Target, a bacterial chorismate mutase domain-containing protein: MGDSEMLEKQRNEIDELDKQLVALFEKRMELVTEIGNIKQKNNLPIFDESREIVVIERAVSRLKDPSYKPYASCFFKDLMTITKKYQRSLFEE

Starting design, a minibinder of 64 residues: ESLAKRIIRAFYRPIILGLEQKMMEAKKAGDKELAKKLAKQADQGEDAFLLTLDIVAEIEKALQ

The predicted pose of the binder on its target:
Amino acid sequence: MGDSEMLEKQRNEIDELDKQLVALFEKRMELVTEIGNIKQKNNLPIFDESREIVVIERAVSRLKDPSYKPYASCFFKDLMTITKKYQRSLFEE
Amino acid sequence: ESLAKRIIRAFYRPIILGLEQKMMEAKKAGDKELAKKLAKQADQGEDAFLLTLDIVAEIEKALQ
């Protein structure tokens, strides 16, 4: 008993935060889709590393705790990699 | 940024952009199977690019 229950509160609080993250992710994907469509119309590449560097720099600058900087960098890098794969998938349709 | 990473970017950037250009041309031509293949190749090229940057970062860290 006891030990397995000590994380229940923290896990429930993470679950609530994850609901908010999913909602934000869906809103972000709506914009990602719109940007992908604009790029398709204007023959613009999906790959834009210089833009992505700016995105990461802005995101990490907003952190109150700088110990998270390398992890937030990885998070946004991976997020943009996933969303670029999604944008390229729109060209298959 | 290190010289090694700059060389890696210079190598992969034109490859990925070239694949994307061909993907867009295939979409315009209505060739859905070619567009799908090229999109997958661009994804693979970017995965290789990012992996190579990570490997180089580990090598440079080990050499310090």
């Amino acid at each position: 008993m006891g030990d397995s229950e000590m994380l229940e509160k923290q896990r429930n609080e993470i679950d609530e935060l994850d609901k908010q993250l999913v909602a934000l992710f869906e809103k972000r994907m709506e914009l990602v889709t719109e940007i992908g469509n604009i790029k398709q119309k204007n023959n613009l590449p999906i790959f834009d590393e210089s833009r992505e560097i700016v995105v990461i720099e802005r995101a990490v600058s907003r952190l109150k705790d700088p110990s998270y900087k390398p992890y937030a960098s990885c998070f946004f890098k991976d997020l943009m990699t996933i969303t670029k794969k999604y944008q390229r998938s729109l060209f298959e349709e | 940024e290190s010289l090694a990473k700059r060389i890696i970017r210079a190598f992969y950037r034109p490859i990925i952009l070239g694949l994307e250009q061909k993907m867009m041309e295939a979409k315009k031509a209505g060739d859905k199977e070619l567009a799908k293949k090229l999109a997958k190749q661009a994804d693979q090229g970017e995965d290789a690019f990012l992996l190579t940057l990570d490997i180089v970062a580990e090598i440079e860290k080990a050499l310090q």

The site centers on a target loop running from Asn43 to Phe47. Beside it lie the target's acidic Glu49 and Glu52, and a helical stretch presenting basic Lys84, Lys85 and Arg88 and aromatic Phe91. The binder meets this surface with two helices. All structures and binding effects here come from computation, not measurement. Each trial alters the working design, meaning the best so far, and swaps are kept only where stated.

Trial 1. How does binding compare after swapping lysine 36 to serine and alanine 42 to aspartate? These second-helix residues rest against target Glu92 and Arg88, respectively.

Result: Predicted binding is far weaker, with no reliable placement of the binder. Lost packing or a poorly accommodated aspartate could be responsible.

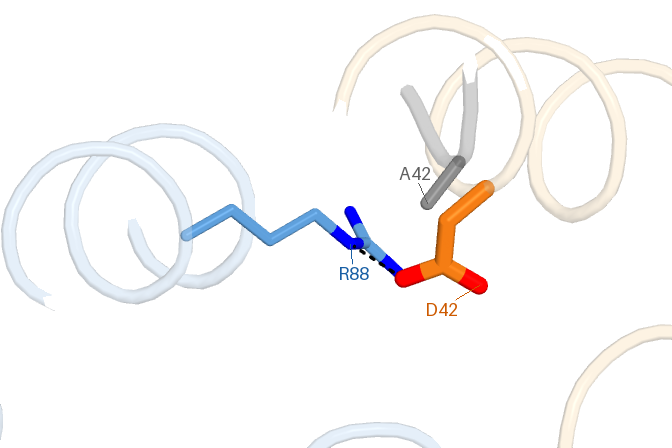
Alanine 42 to aspartate beside target Arg88, with the old side chain gray, the new one orange and the target blue. In every panel, a dashed line is a polar contact in that particular model; some don't hold up in repeat predictions, and the text doesn't count them.

Trial 2. Would you expect glutamate 20 to leucine and alanine 42 to lysine to help? First-helix Glu20 hydrogen-bonds to the backbone of target Ile46 and Phe47 and pairs with target Arg88, which binder Ala42 also touches.

Result: No, predicted engagement is about the same. The binder sits differently, however, with Leu20 against target Asp48 and Lys42 bonding to target Asp48 and Ser50. These contacts may offset those lost.

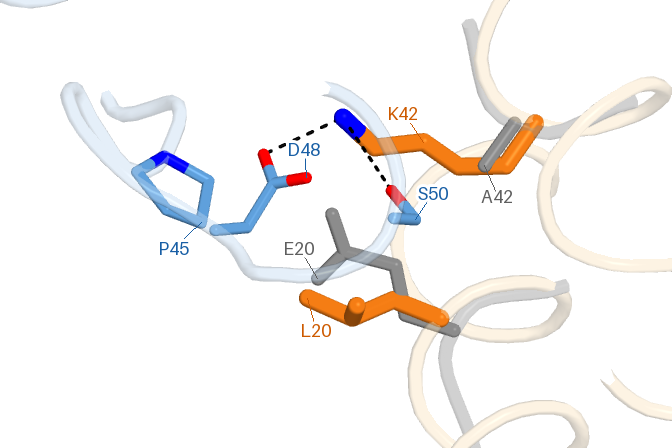
Glutamate 20 to leucine and alanine 42 to lysine near target Pro45, Asp48 and Ser50, with the old binder overlaid on the new pose.

Trial 3. Does swapping phenylalanine 49 to arginine and threonine 52 to proline strengthen or weaken the complex? On the second helix, Phe49 lies against target Phe47 and Glu49, while Thr52 makes no lasting contact.

Result: It greatly weakens the modelled complex, leaving no dependable pose. Proline disrupts helical hydrogen bonding and is the natural suspect, though this trial cannot separate the swaps.

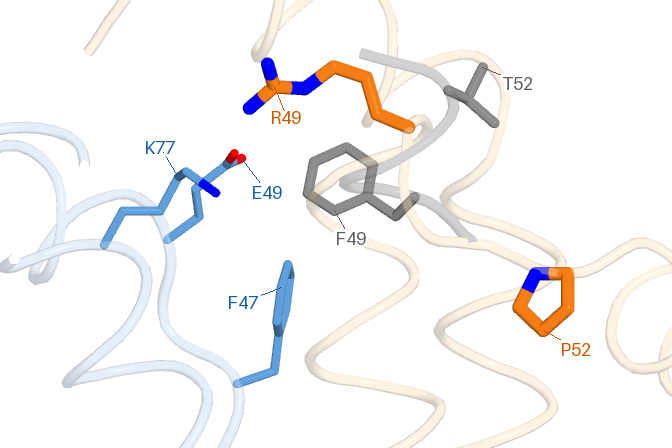
Phenylalanine 49 to arginine and threonine 52 to proline, overlaid on the earlier pose near target Phe47, Glu49 and Lys77.

Trial 4. How does the variant with glutamate 46 to aspartate bind? Second-helix Glu46 touches target Phe47 and forms salt bridges with target Lys84 and Arg88, close to the like-charged target Glu52.

Result: It is predicted to bind much as the working design does. Aspartate retains both bridges, which probably matters more than the packing lost elsewhere against target Thr81 and Glu92.

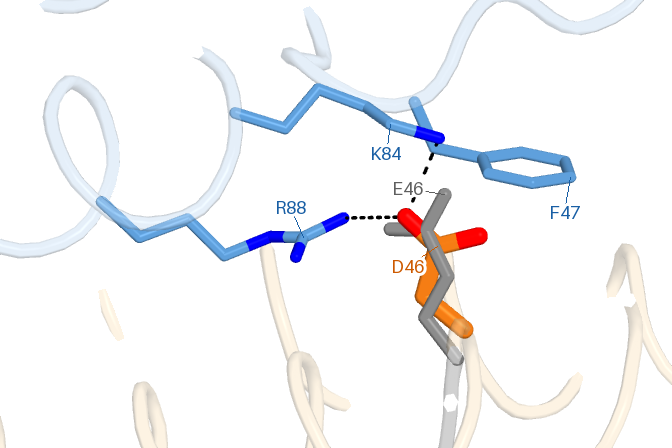
Glutamate 46 to aspartate among target Phe47, Lys84 and Arg88.

Trial 5. Should methionine 24 to isoleucine help engagement? This first-helix methionine nestles against target Asn43, Leu44 and Phe91.

Result: No, computed engagement seems unaffected. Contact with target Leu44 goes, as does binder Lys28's hydrogen bond, but isoleucine still touches target Asn43 and Phe91, which apparently suffices.

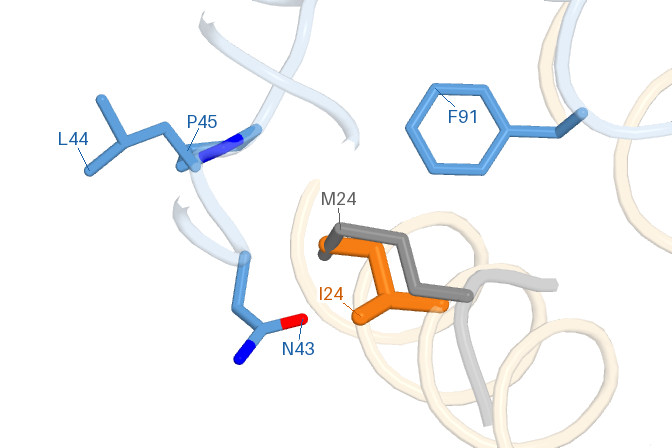
Methionine 24 to isoleucine beside target Asn43, Leu44 and Phe91.

Trial 6. Does phenylalanine 49 to arginine alone strengthen or weaken the complex? The ring being replaced leans on target Phe47 and Glu49.

Result: It strengthens the predicted complex and joins the working design. Arginine still meets target Phe47 and adds a salt bridge to target Glu52, which plausibly outweighs repulsion from target Lys84 and the loss of binder Glu46's bridge to target Arg88. This also points to proline as the trouble in trial 3.

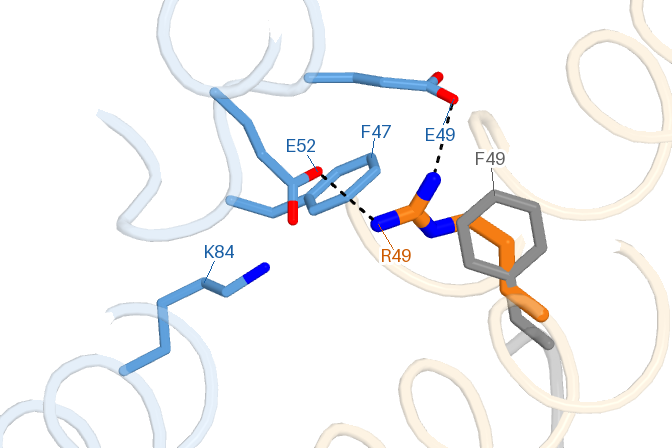
Phenylalanine 49 to arginine among target Phe47, Glu49, Glu52 and Lys84.

Trial 7. How does binding compare with arginine 9 to aspartate and arginine 49 to glycine? First-helix Arg9 pairs with target Glu49, and binder Arg49 with target Glu52.

Result: Expected binding is much weaker, and no convincing pose emerges. Removing both positive partners of this acidic patch, while adding a negative charge, is the likely cause.

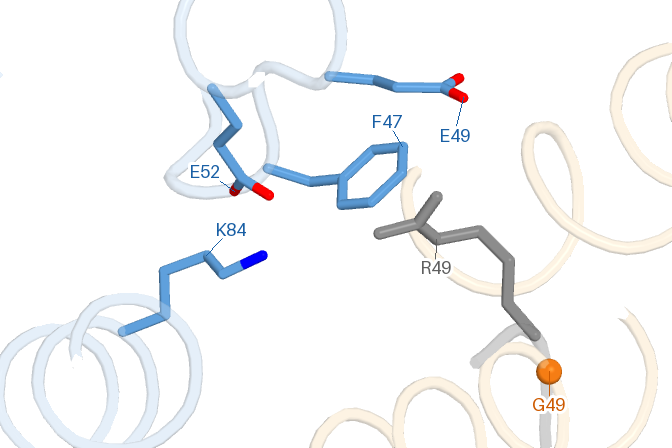
Arginine 49 to glycine near target Phe47, Glu49 and Glu52.

Trial 8. Would methionine 24 to arginine and glutamine 44 to aspartate help? Binder Met24 touches target Asn43 and Phe91, while second-helix Gln44 has no regular partner.

Result: No, they should severely hinder engagement, and the binder's placement becomes uncertain. Arginine may suit the largely nonpolar patch poorly, or aspartate may destabilize the helix.

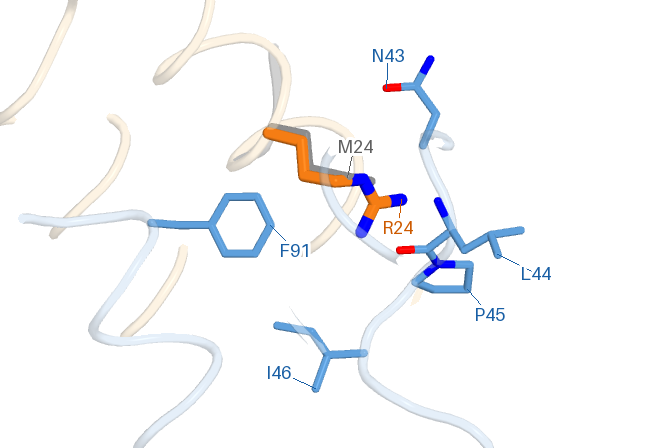
Methionine 24 to arginine, overlaid on the earlier pose near target Asn43, Leu44 and Phe91.

Trial 9. Does lysine 5 to glutamate strengthen or weaken the complex? This residue sits early in the first helix, without a persistent target contact.

Result: It sharply weakens the computed complex. Glutamate finds no partner either, but the salt bridges from binder Arg9 to target Glu49 and binder Asp54 to target Lys77 disappear. Perhaps the new acid draws Arg9, one turn away, from the target.

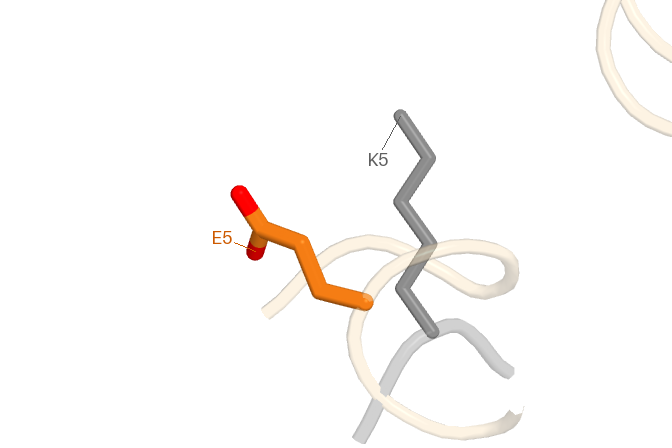
Lysine 5 to glutamate, with no target residue near enough to draw.

Trial 10. How does the variant with proline 14 to leucine bind? The proline lies within the first helix and has no consistent target partner.

Result: It is predicted to bind more weakly. Leucine adds no contact, while binder Glu46 regains target Arg88 and binder Asp54 loses target Lys77. Proline may shape this helix usefully, but the contacts give no clear explanation.

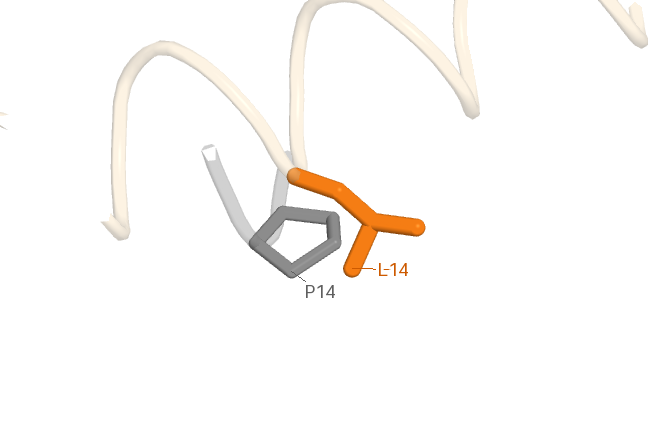
Proline 14 to leucine, with no target residue in drawing range.

Trial 11. Would you expect aspartate 43 to asparagine to help? This second-helix aspartate touches target Lys85 and forms a salt bridge with target Arg88.

Result: No, it should hinder engagement greatly, and no trustworthy pose remains. In this working design, losing a negative charge opposite the basic patch appears costly.

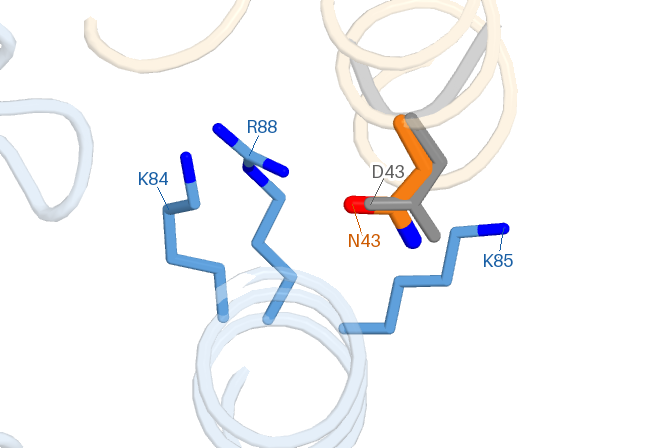
Aspartate 43 to asparagine, overlaid on the earlier pose near target Lys84, Lys85 and Arg88.

Trial 12. Do glycine 45 to alanine and glutamate 46 to aspartate strengthen or weaken the complex? Second-helix Gly45 makes no lasting contact, and its neighbor Glu46 currently bridges only to target Lys84.

Result: They strengthen the modelled complex, and both are kept. Binder Asp46 bridges to target Lys84 and Arg88 and touches target Phe47, while alanine may steady the helix. Aspartate alone was neutral before binder Arg49 arrived, so neither swap earns sole credit.

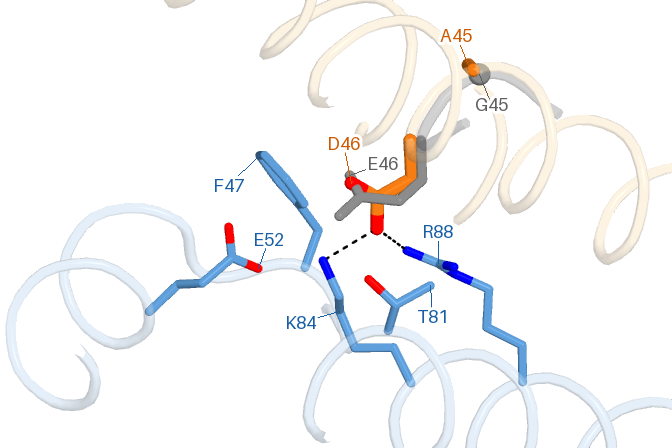
Glycine 45 to alanine and glutamate 46 to aspartate near target Phe47, Lys84 and Arg88.

Trial 13. How does binding compare with aspartate 43 to asparagine and aspartate 47 to glutamate? These second-helix acids pair with target Arg88 and Lys85, respectively.

Result: Predicted binding is tighter, and both swaps carry forward. Binder Asn43 hydrogen-bonds to target Arg88, while the longer Glu47 retains the bridge to target Lys85 and reaches target Thr81. The contrast with trial 11 suggests that asparagine depends on its neighbors: the new glutamate, the swaps from trial 12, or both.

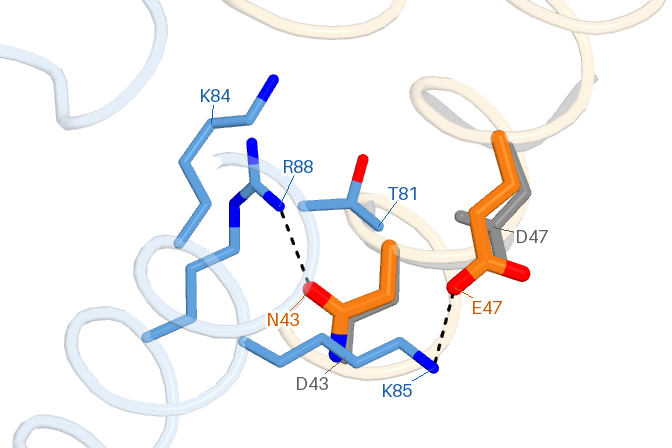
Aspartate 43 to asparagine and aspartate 47 to glutamate facing target Thr81, Lys85 and Arg88.

Trial 14. Should arginine 13 to tyrosine and methionine 24 to arginine help? On the first helix, Arg13 rests on target Phe47, and Met24 on target Asn43, Leu44 and Phe91.

Result: No, they are expected to hinder engagement. Tyrosine adds a hydrogen bond to target Glu49, but binder Arg9 stops packing there and binder Arg24 misses target Leu44. Those losses may outweigh the gain.

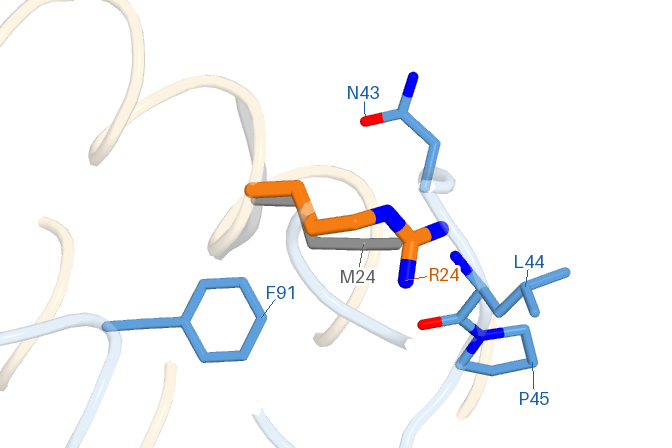
Methionine 24 to arginine beside target Asn43, Leu44 and Phe91.

Trial 15. Do aspartate 46 to leucine and glutamate 47 to alanine strengthen or weaken the complex? Together these binder acids pair with target Lys84, Lys85 and Arg88.

Result: They weaken the predicted complex drastically, leaving its arrangement unresolved. The likely reason is that nonpolar side chains cannot balance those positive charges.

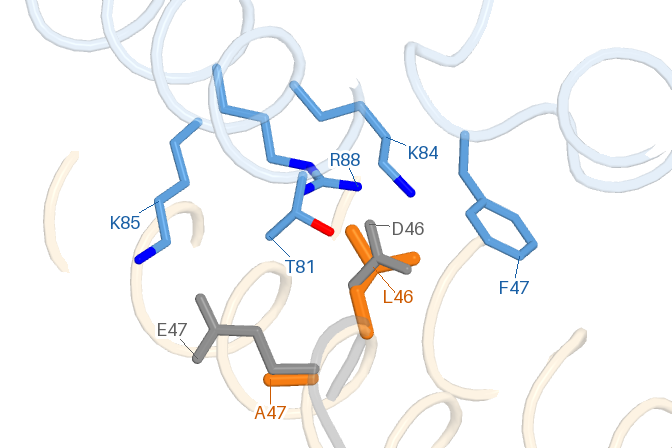
Aspartate 46 to leucine and glutamate 47 to alanine, overlaid on the earlier pose near target Lys84, Lys85 and Arg88.

Trial 16. How does the variant with arginine 49 to serine and leucine 53 to histidine bind? Binder Arg49 now bridges to target Glu49 and Glu52 and touches target Phe47, while Leu53, one turn along, only grazes target Glu49.

Result: Computed binding is far weaker, without a credible pose. Serine is probably too short to replace arginine's contacts, though histidine may contribute.

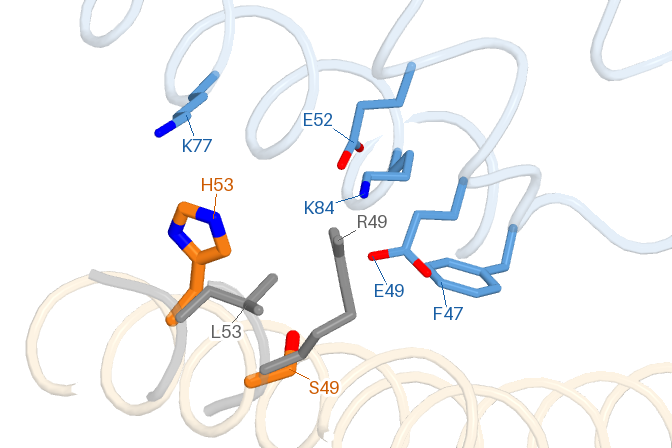
Arginine 49 to serine and leucine 53 to histidine, overlaid on the earlier pose near target Phe47, Glu49 and Glu52.

Trial 17. Would leucine 17 to methionine help engagement? This first-helix leucine fits against target Pro45 and Phe47.

Result: No, it is predicted to hinder it. Methionine keeps target Pro45 but loses Phe47, suggesting that leucine's branched shape fits the loop better.

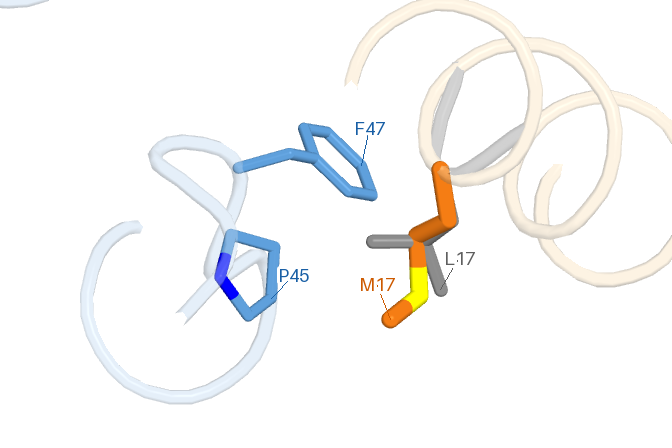
Leucine 17 to methionine beside target Pro45 and Phe47.

Trial 18. Do aspartate 46 to glutamate and arginine 49 to phenylalanine strengthen or weaken the complex? Binder Asp46 pairs with target Lys84 and Arg88, and binder Arg49 with target Glu49 and Glu52.

Result: They greatly weaken the modelled complex. Glutamate preserves its bridges, but phenylalanine offers only packing, and binder Glu47 leaves target Thr81. Trials 4 and 6 suggest that losing arginine matters most.

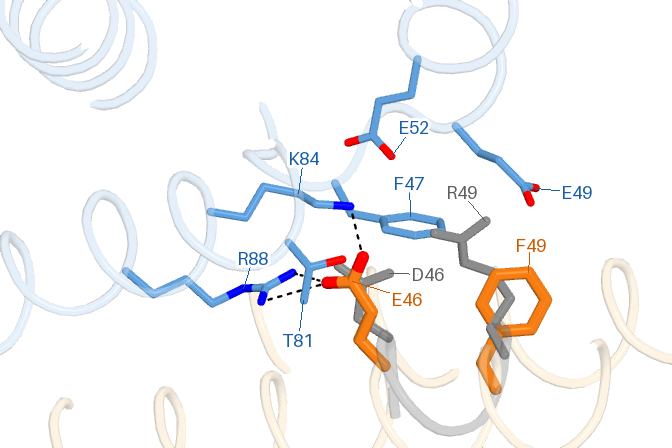
Aspartate 46 to glutamate and arginine 49 to phenylalanine near target Glu49, Glu52, Lys84 and Arg88.

Trial 19. How does binding compare with methionine 23 to tyrosine and lysine 28 to asparagine? On the first helix, Met23 lies against target Arg88 and Phe91, and Lys28 just brushes target Asn43.

Result: Expected binding is much weaker. Tyrosine touches target Phe91 and hydrogen-bonds to the backbone of target Arg88, while asparagine has no stable partner. Binder Met24 loses target Phe91 and binder Lys27 loses target Glu93, perhaps because the bulky ring displaces them.

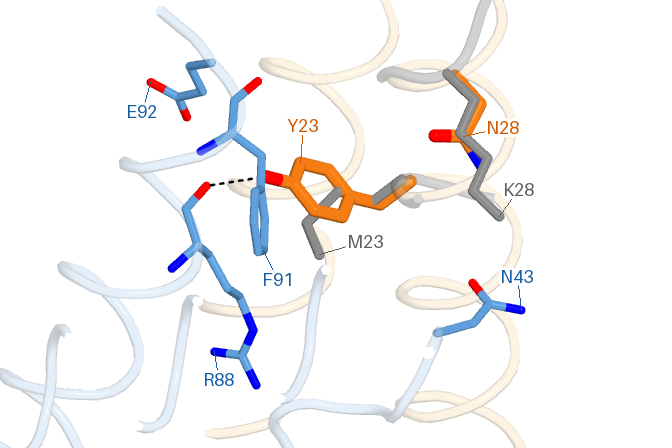
Methionine 23 to tyrosine and lysine 28 to asparagine near target Asn43, Arg88 and Phe91.

The best design overall comes from trial 13 and carries Asn43, Ala45, Asp46, Glu47 and Arg49. It is predicted to bind far better than the start, through a confidently modelled interface.

Final design: ESLAKRIIRAFYRPIILGLEQKMMEAKKAGDKELAKKLAKQANQADEARLLTLDIVAEIEKALQ

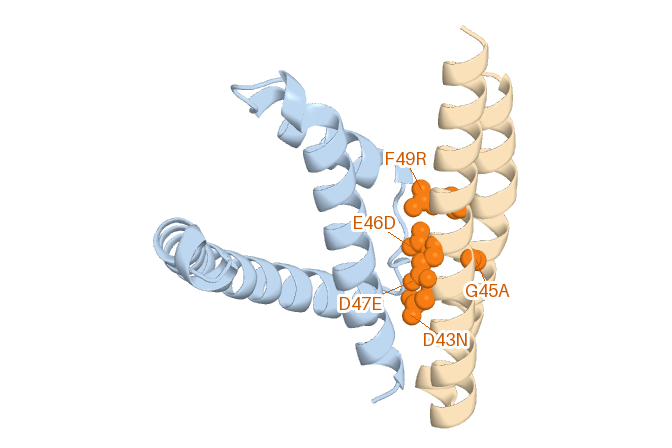
The final complex, with the target pale blue, the binder pale orange and side chains that differ from the start as orange spheres.

The predictions favor a binder that matches both charged patches on the target. Arginines at binder positions 9 and 49 meet the acidic patch of target Glu49 and Glu52, while acids at 46 and 47 meet target Lys84, Lys85 and Arg88. Asparagine at binder position 43 is favored only in the company of Ala45, Asp46 and Glu47.

Along the first helix, the favored pose uses Leu17 against target Pro45 and Phe47, Glu20 against the loop's backbone, and nonpolar side chains at 23 and 24 against target Phe91, with methionine or isoleucine serving at 24. The predictions discourage stripping the charged partners, putting methionine at 17, and the combinations containing tyrosine at 23, arginine at 24 or proline at 52. They also favor keeping binder Lys5 and Pro14, although neither steadily touches the target.